# Designing a minibinder against a PilZ domain-containing protein

The target is a PilZ domain-containing protein from Desulfocurvibacter africanus.

Target sequence: MVVGKERRRAYRISVPELRVRVAGYEYDFKAWDLSILGIGFMYGANPFRLAQILRLDLLEHSGIIVSGVDAIVSRMGAGVVGCAFLRLQASQQSAVEALVLRMQAEHIAQTGA

Starting binder sequence: PSEELRELKEILESFKERAIREGKPEYIIIFINVLLQMIDENDKTSIEEIVEAAENFVDIIEDEPEVARRIEEVLRRMMQ

A model of the two together, with the target as the first chain:
């Protein structure tokens, strides 16, 4: 269910309605894409480095959806920081999976990304 | 630092092959690939950055004490 029918483990979907709060920063970053394995977000001036470990909250206008997620910066470029989730707790994993399913359903009605 | 970086790379590549075979969580594979990228692009990544990242990785792989020990030994020599 979480991974599409291709051999790749996870599809990334565009999630412009989400925000990412990074511990230690006052600014909520606009989310870029999401999968069960990670999340990308947009930045103006990049303070991040590859392999940096961040603590993230994933937000929607209704509030925090998933909190306290550890993630590693796995790629950077073109105004986006890509992060891979680390060792999610069971409740975090469930929340991320539910979020991905909901976003996937919305993108099937519009356009995949 | 080239000898230690090459040794670190060999440990990581060997562990990556085994981790894939054993079905280790994807974040382990991703972390290894990030470390390998940092090592391969050492003209843009300082030794201090590589050591810090590798130390973070060691903290993540608690279920692989032998691999962690081998990495730590190399890092210690890089710091001498």
């Amino acid at each position: 269910m979480v991974v599409g029918k291709e051999r790749r483990r996870a599809y990334r979907i565009s999630v412009p309605e989400l925000r990412v709060r990074v511990a230690g920063y006052e600014y909520d970053f606009k989310a870029w894409d999401l999968s069960i394995l990670g999340i990308g977000f947009m930045y103006g001036a990049n303070p991040f480095r590859l392999a940096q470990i961040l603590r993230l909250d994933l937000l929607e206008h209704s509030g925090i959806i998933v909190s306290g997620v550890d993630a590693i910066v796995s790629r950077m470029g073109a105004g986006v920081v890509g992060c891979a989730f680390l060792r999610l707790q069971a409740s975090q994993q469930s929340a991320v999976e539910a979020l991905v399913l909901r976003m996937q359903a919305e993108h099937i009605a519009q356009t995949g990304a | 630092p080239s000898e230690e970086l090459r040794e670190l790379k060999e440990i990581l590549e060997s562990f990556k092959e085994r981790a894939i075979r054993e079905g280790k969580p994807e974040y382990i594979i991703i972390f290894i690939n990030v470390l390998l990228q940092m090592i391969d692009e050492n003209d843009k990544t300082s030794i201090e950055e590589i050591v810090e990242a590798a130390e973070n990785f060691v903290d993540i792989i608690e279920d692989e004490p032998e691999v962690a020990r081998r990495i730590e030994e190399v890092l210690r020599r890089m710091m001498q």

All structures and effects on binding described here come from computational predictions of the complex, not from measurements.

## Variant 1

What do E49Q, A54G and I60V do to the starting binder?

Prediction: The modelled interaction gets stronger, and this variant becomes the parent, the design on which further substitutions are made. All three sites lie in binder helix 3. Gln49 drops a negative charge but still grazes target Arg49, and position 54 has no steady contact before or after. The smaller Val60 keeps isoleucine's light touch on target Leu86 and Arg87 and adds one on Ile53. These small differences do not clearly explain the gain.

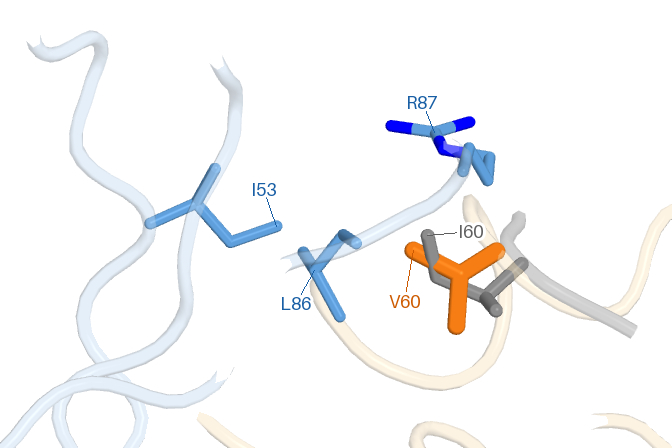
I60V near target Ile53, Leu86 and Arg87, with the old side chain gray, the new one orange and target residues blue. These views use one predicted model apiece and draw its polar contacts as dashes; a bond that most other predictions lack is treated as absent in the text.

## Variant 2

How does the binder respond to Y27E, V34Y and M38N, all in helix 2?

Prediction: It is expected to be a much weaker binder, so the parent stays. In the parent, Tyr27 rests against target Leu86 and Arg87, Val34 against target Ala51 and Ser74, and Met38 against target Leu50. The variant cannot be placed reliably on the target. Adding charge, bulk and polarity to this largely nonpolar face may spoil its fit.

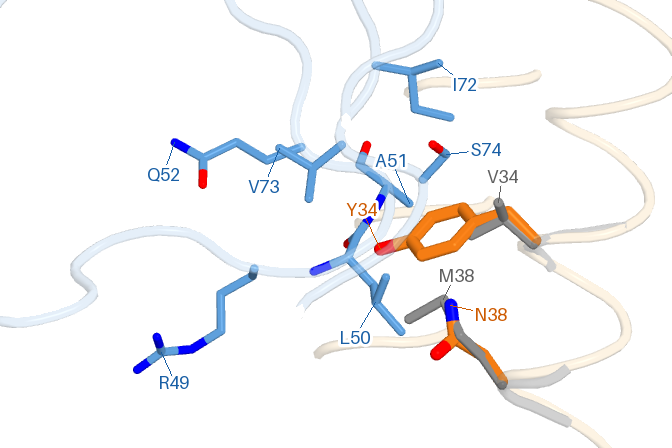
V34Y and M38N, overlaid on the parent's pose, near target Leu50, Ala51 and Ser74.

## Variant 3

What follows from combining Y27R, V34I and V60A?

Prediction: The set is predicted to be severely damaging. Arg27 would replace an aromatic ring with a positive charge beside target Arg87, Ile34 would add bulk against target Ala51 and Ser74, and Ala60 would shorten a lightly contacting side chain. Repulsion and crowding are plausible, but no dependable binding geometry emerges to check them against.

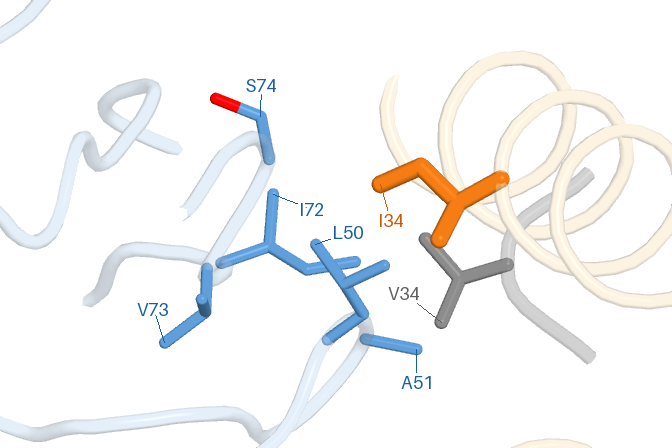
V34I near target Leu50, Ala51, Ile72 and Ser74.

## Variant 4

How do I30L, N56Q and E62Y affect the complex?

Prediction: The modelled interaction gets far weaker, and the binder's position becomes uncertain. The parent's Ile30 sits against target Ala84, while its Asn56 contacts target Ile53 and hydrogen bonds to the backbone of target Ala51. Binder Glu62, in a loop, only skims target Arg87. Leucine and glutamine keep the original chemistry but alter branching and reach, so exact shape may matter, although Tyr62 could also contribute.

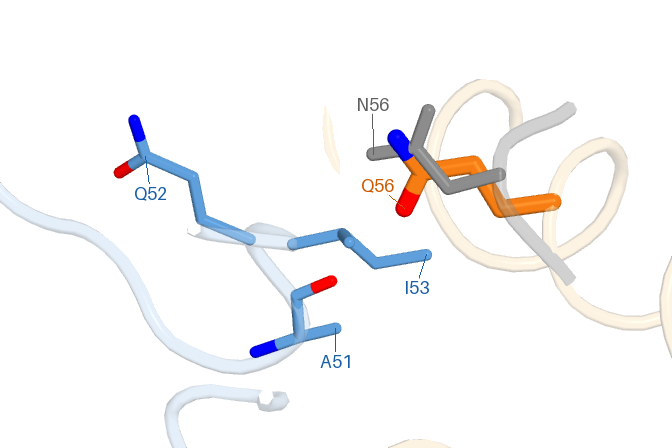
N56Q beside target Ala51, Gln52 and Ile53.

## Variant 5

What happens with Y27W, V34Y and V60D?

Prediction: Together they are predicted to diminish binding sharply. Trp27 keeps an aromatic ring where the parent meets target Leu86 and Arg87, but enlarges it. Tyr34 needs much more room than valine, and Asp60 would bring charge near target Ile53 and Leu86. With no trustworthy model of the complex, excess bulk and misplaced charge remain inferences.

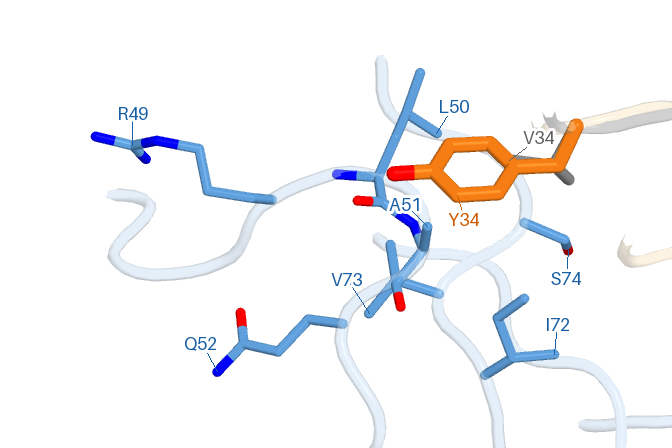
V34Y, overlaid on the parent's pose, near target Ala51, Ile72 and Ser74.

## Variant 6

Where do Y27D, Q49E, D59Q and E62T leave the binder?

Prediction: A far weaker binder is expected, with no settled orientation on the target. In the parent, Gln49 only brushes target Arg49, and Asp59 and Glu62 do the same at target Arg87. Binder Tyr27 is the one substantial contact changed, making the loss of its ring the likeliest cause, though that substitution is not tested alone.

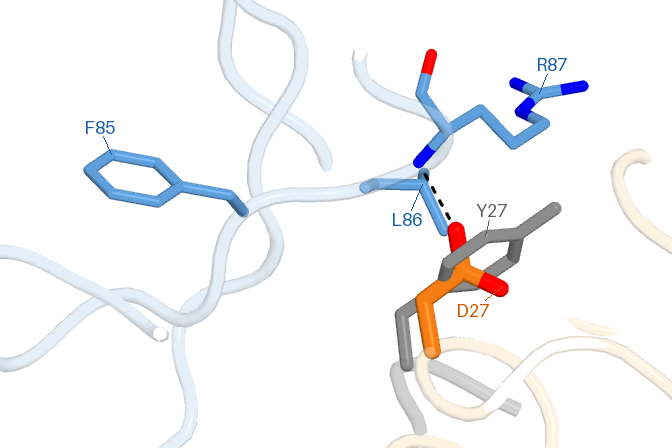
Y27D beside target Phe85, Leu86 and Arg87.

## Variant 7

What is the effect of Y27K, F31L, V34H and Q49M?

Prediction: Predicted binding falls steeply. Helix 2 loses two aromatic rings: Tyr27, which lies against target Leu86 and Arg87, and Phe31, which meets target Ile72. His34 is larger and more polar than valine, while Met49 alters only a marginal contact. The new contacts cannot be assigned with confidence, but disrupted packing along helix 2 is a reasonable guess.

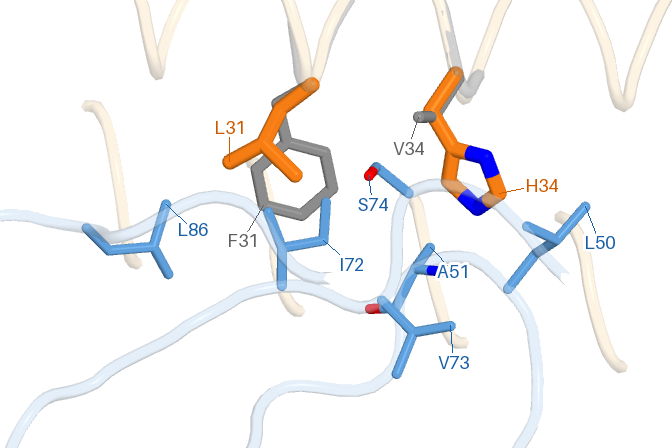
V34H and F31L, overlaid on the parent's pose, near target Ala51, Ile72 and Ser74.

## Variant 8

How does helix 2 fare with E26L, I30L and Q37I?

Prediction: This combination is predicted to be highly damaging, and it yields no reliable arrangement of the two proteins. The parent's Glu26 leans on target Leu37, its Ile30 meets target Ala84, and its Gln37 grazes target Leu50. Nonpolar side chains might seem suited to those leucines, but their shapes may not fit. I30L also appears in variant 4, which raises suspicion without isolating it.

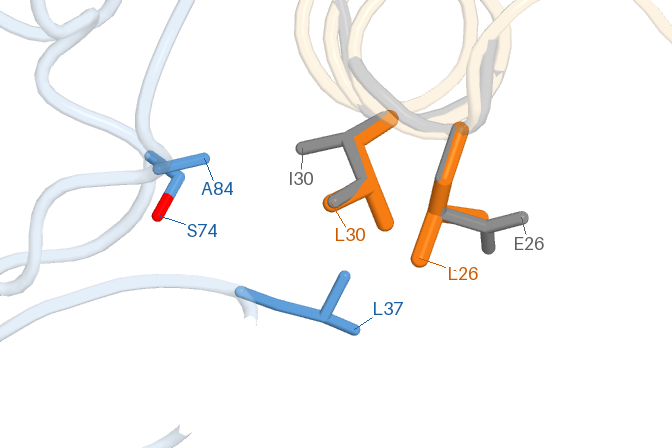
E26L and I30L, overlaid on the parent's pose, near target Leu37, Ser74 and Ala84.

## Variant 9

What comes of I30V, F31A and N56F?

Prediction: The modelled interaction becomes much weaker. Val30 and Ala31 offer less nonpolar surface to target Ala84 and Ile72, and the Phe56 side chain cannot reproduce asparagine's hydrogen bond to target Ala51. Any of these could contribute, but where the variant sits is too uncertain to tell.

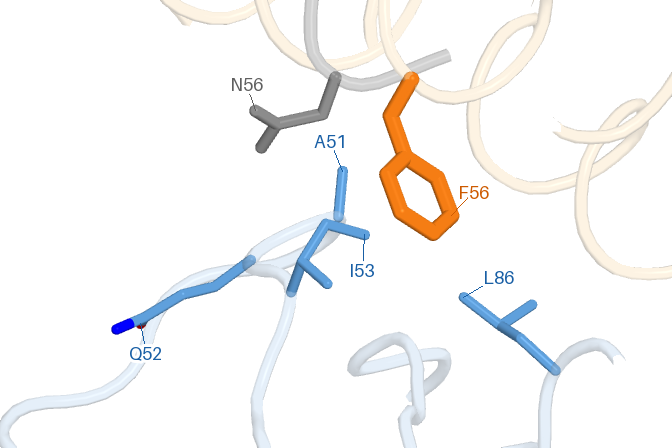
N56F near target Ala51, Gln52, Ile53 and Leu86.

## Variant 10

How does a binder with Y27L, V34A and N56D compare with the parent?

Prediction: It is expected to bind far more weakly, and no convincing placement is found. Leu27 and Ala34 are nonpolar but smaller, and might leave gaps against target Leu86 and Ala51. Asp56 resembles asparagine in shape but lacks its amide hydrogen-bond donor, which could cost the link to the target backbone.

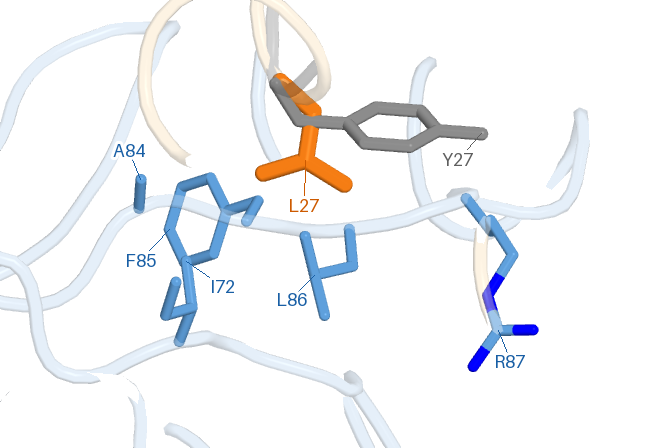
Y27L, overlaid on the parent's pose, near target Ala84, Leu86 and Arg87.

## Variant 11

What do Q49E, D59E and V60I do in helix 3?

Prediction: They are predicted to be tolerated, leaving binding about the same, and the parent is kept. Glu49 and Glu59 graze target Arg49 and Arg87, respectively, as their predecessors do. Ile60 still touches target Leu86 and Arg87 lightly but no longer reaches Ile53. These peripheral sites seem to accept similar side chains, including the starting residues at 49 and 60.

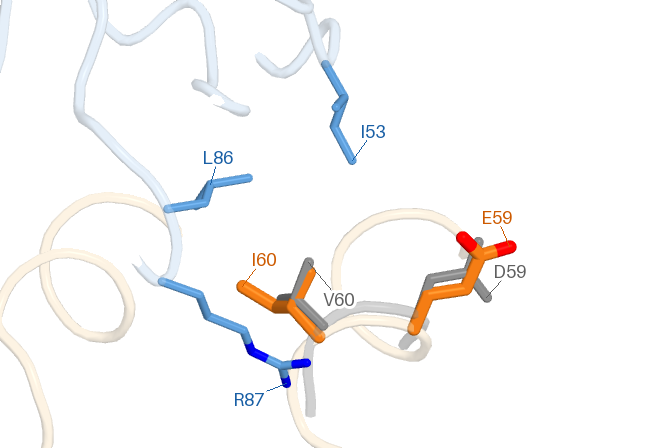
V60I and D59E near target Ile53, Leu86 and Arg87.

## Variant 12

What results from F31M, Q37M and D59Y?

Prediction: The variant is expected to be a weaker binder and is set aside. Met31 retains phenylalanine's contact with target Ile72, Met37 settles against target Leu50 where glutamine only skims it, and Tyr59 lies on target Ile53 where aspartate grazes Arg87. The added packing does not explain the decline. Losing the rigid ring at binder position 31 is one possibility.

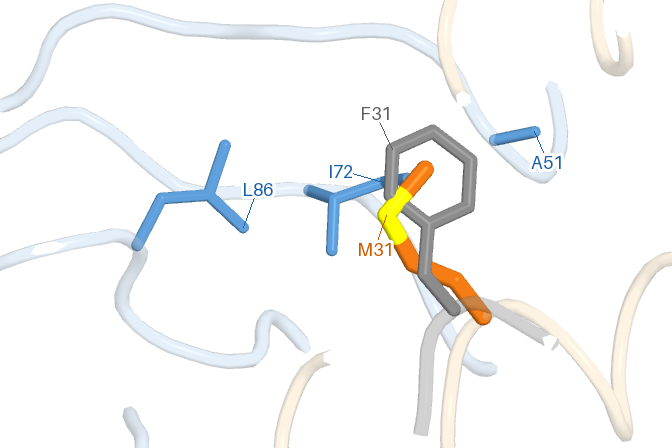
F31M near target Ala51, Ile72 and Leu86.

## Variant 13

How do F31Y, Q37L and V60G play out?

Prediction: A large loss of binding is predicted, with the bound geometry left in doubt. Tyr31 would add a polar hydroxyl near nonpolar target Ile72, and Leu37 removes an amide beside target Leu50. Gly60 gives up valine's side chain and may loosen helix 3. These effects cannot be separated.

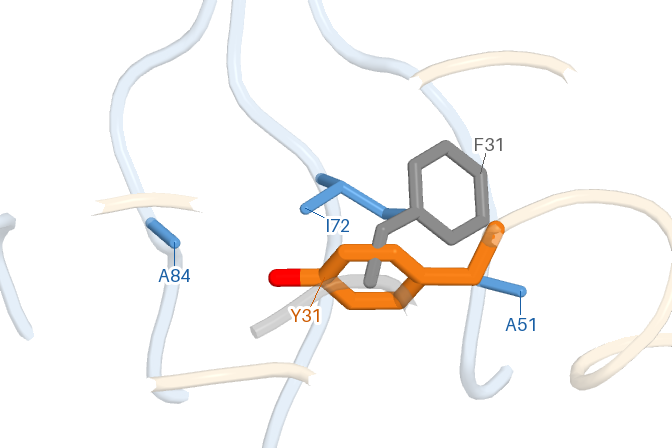
F31Y near target Ala51, Ile72 and Ala84.

## Variant 14

What happens when N42S, D59L, P65K and M79Q are combined?

Prediction: They are predicted to boost binding, and all four pass into the new parent. Binder position 42, in a loop, and positions 65 and 79, in helix 4, have no steady target contact before or after. Leu59 only brushes target Arg87, as aspartate does. Elsewhere, binder Phe31 gains contact with target Ala51, suggesting an indirect adjustment of the fit that cannot be credited to any one substitution.

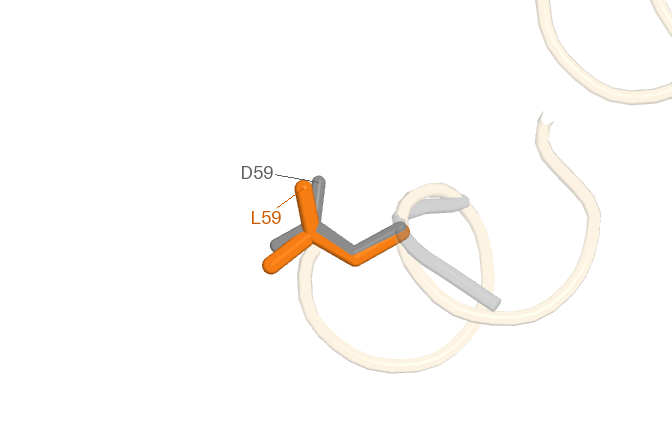
D59L, with no target residue close enough to be drawn.

## Variant 15

How does this parent respond to Q49L, N56H and V60L?

Prediction: The modelled interaction gets much weaker, so the parent stays. Leu49 engages target Arg49 more fully than glutamine, and Leu60 keeps the backbone hydrogen bond that Val60 now makes to target Arg87. His56 still meets target Ile53 but loses the hydrogen bond to target Ala51. Binder Phe31 shifts from target Ala51 to Ile53, while binder Gln37 and Met38 gain packing against target Leu50 and Ala51, respectively. The lost hydrogen bond and shifted ring contact may outweigh these additions.

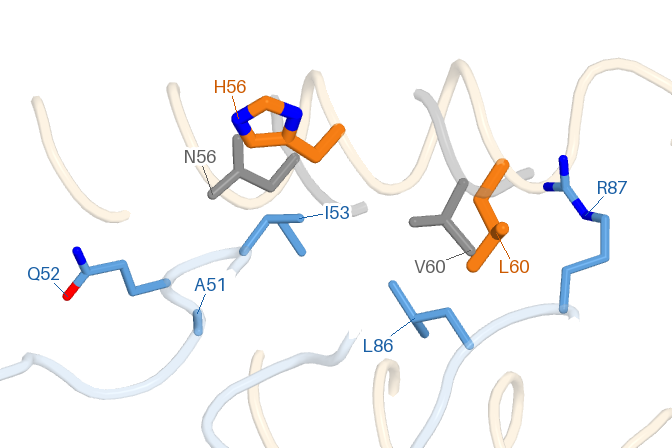
N56H and V60L near target Ala51, Ile53, Leu86 and Arg87.

## Variant 16

What is the outcome of Y27H, Q37Y, E52G and V60T?

Prediction: The set is predicted to be very damaging, and its contacts cannot be modelled reliably. Gly52, in helix 3, removes the parent's salt bridge to target Arg49. His27 offers target Leu86 and Arg87 a smaller, more polar ring, and Tyr37 adds bulk near target Leu50. Each could play a part, as could the more polar Thr60, although its backbone could in principle still bond to target Arg87.

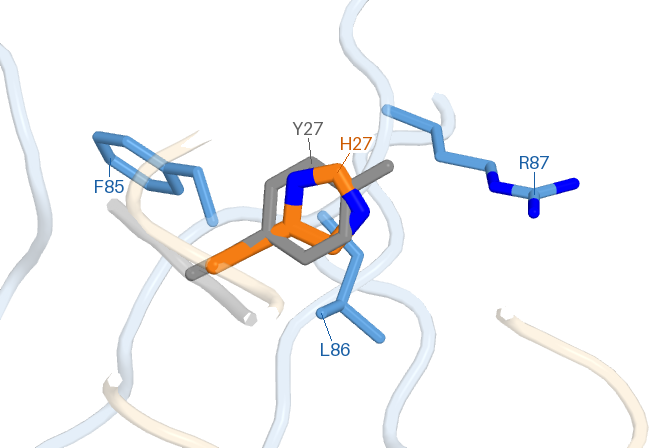
Y27H beside target Phe85, Leu86 and Arg87.

## Variant 17

What follows from P1M, A53G and D63E?

Prediction: The combination is predicted to be advantageous and is carried forward. Binder loop positions 1 and 63 have no steady target contact in either form. Gly53, in helix 3, grazes target Ala51 just as alanine does, while binder Met38 gains packing against that same residue. Removing a methyl group might let the surfaces settle closer, but A53G is not tested alone.

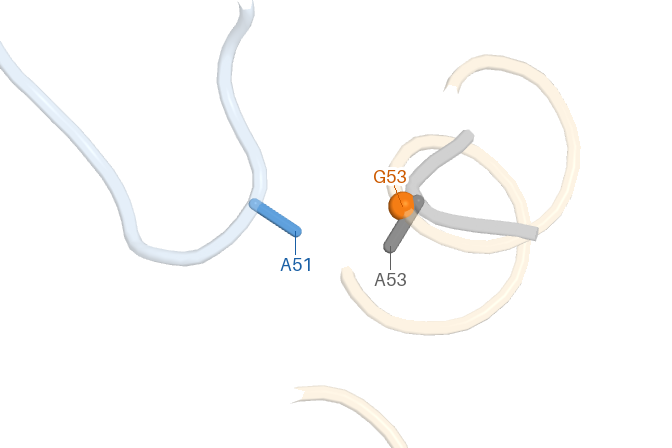
A53G beside target Ala51.

## The resulting design

Variant 17 is the best design overall and is expected to be a much stronger binder than the starting one, with a confidently modelled interface. It carries P1M, N42S, E49Q, A53G, A54G, D59L, I60V, D63E, P65K and M79Q.

Final binder sequence: MSEELRELKEILESFKERAIREGKPEYIIIFINVLLQMIDESDKTSIEQIVEGGENFVLVIEEEKEVARRIEEVLRRMQQ

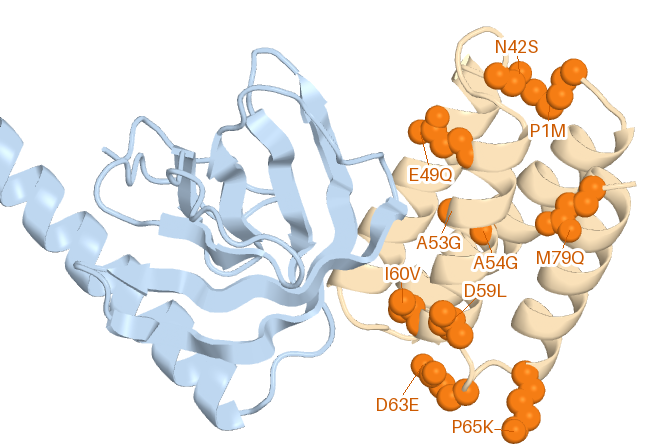
The whole final complex, with the target pale blue, the binder pale orange and side chains that differ from the start as orange spheres.

## What this target wants from a binder

The predictions favor a closely fitted, mostly nonpolar face on binder helix 2. It presents aromatic Tyr27 to target Leu86 and Arg87, and aromatic Phe31 to target Ala51 and Ile72. Branched Ile30 meets target Ala84, and compact Val34 fits against target Leu50, Ala51 and Ser74. At either end, Glu26 rests on target Leu37 and flexible Met38 covers target Leu50 and Ala51.

On helix 3, they favor the short amide of Asn56, which hydrogen bonds to the backbone of target Ala51 and lies against target Ile53. Gln49 and Val60 add packing against target Arg49 and Leu86, respectively, though glutamate and isoleucine appear tolerated at these sites.

The predictions argue against changing size, shape or charge at binder positions 27, 30, 31, 34 and 56. Every variant that alters one is expected to be weaker, even when it gains packing elsewhere, although each carries other substitutions too. The favored designs preserve this core and vary the residues at its edges or away from the target.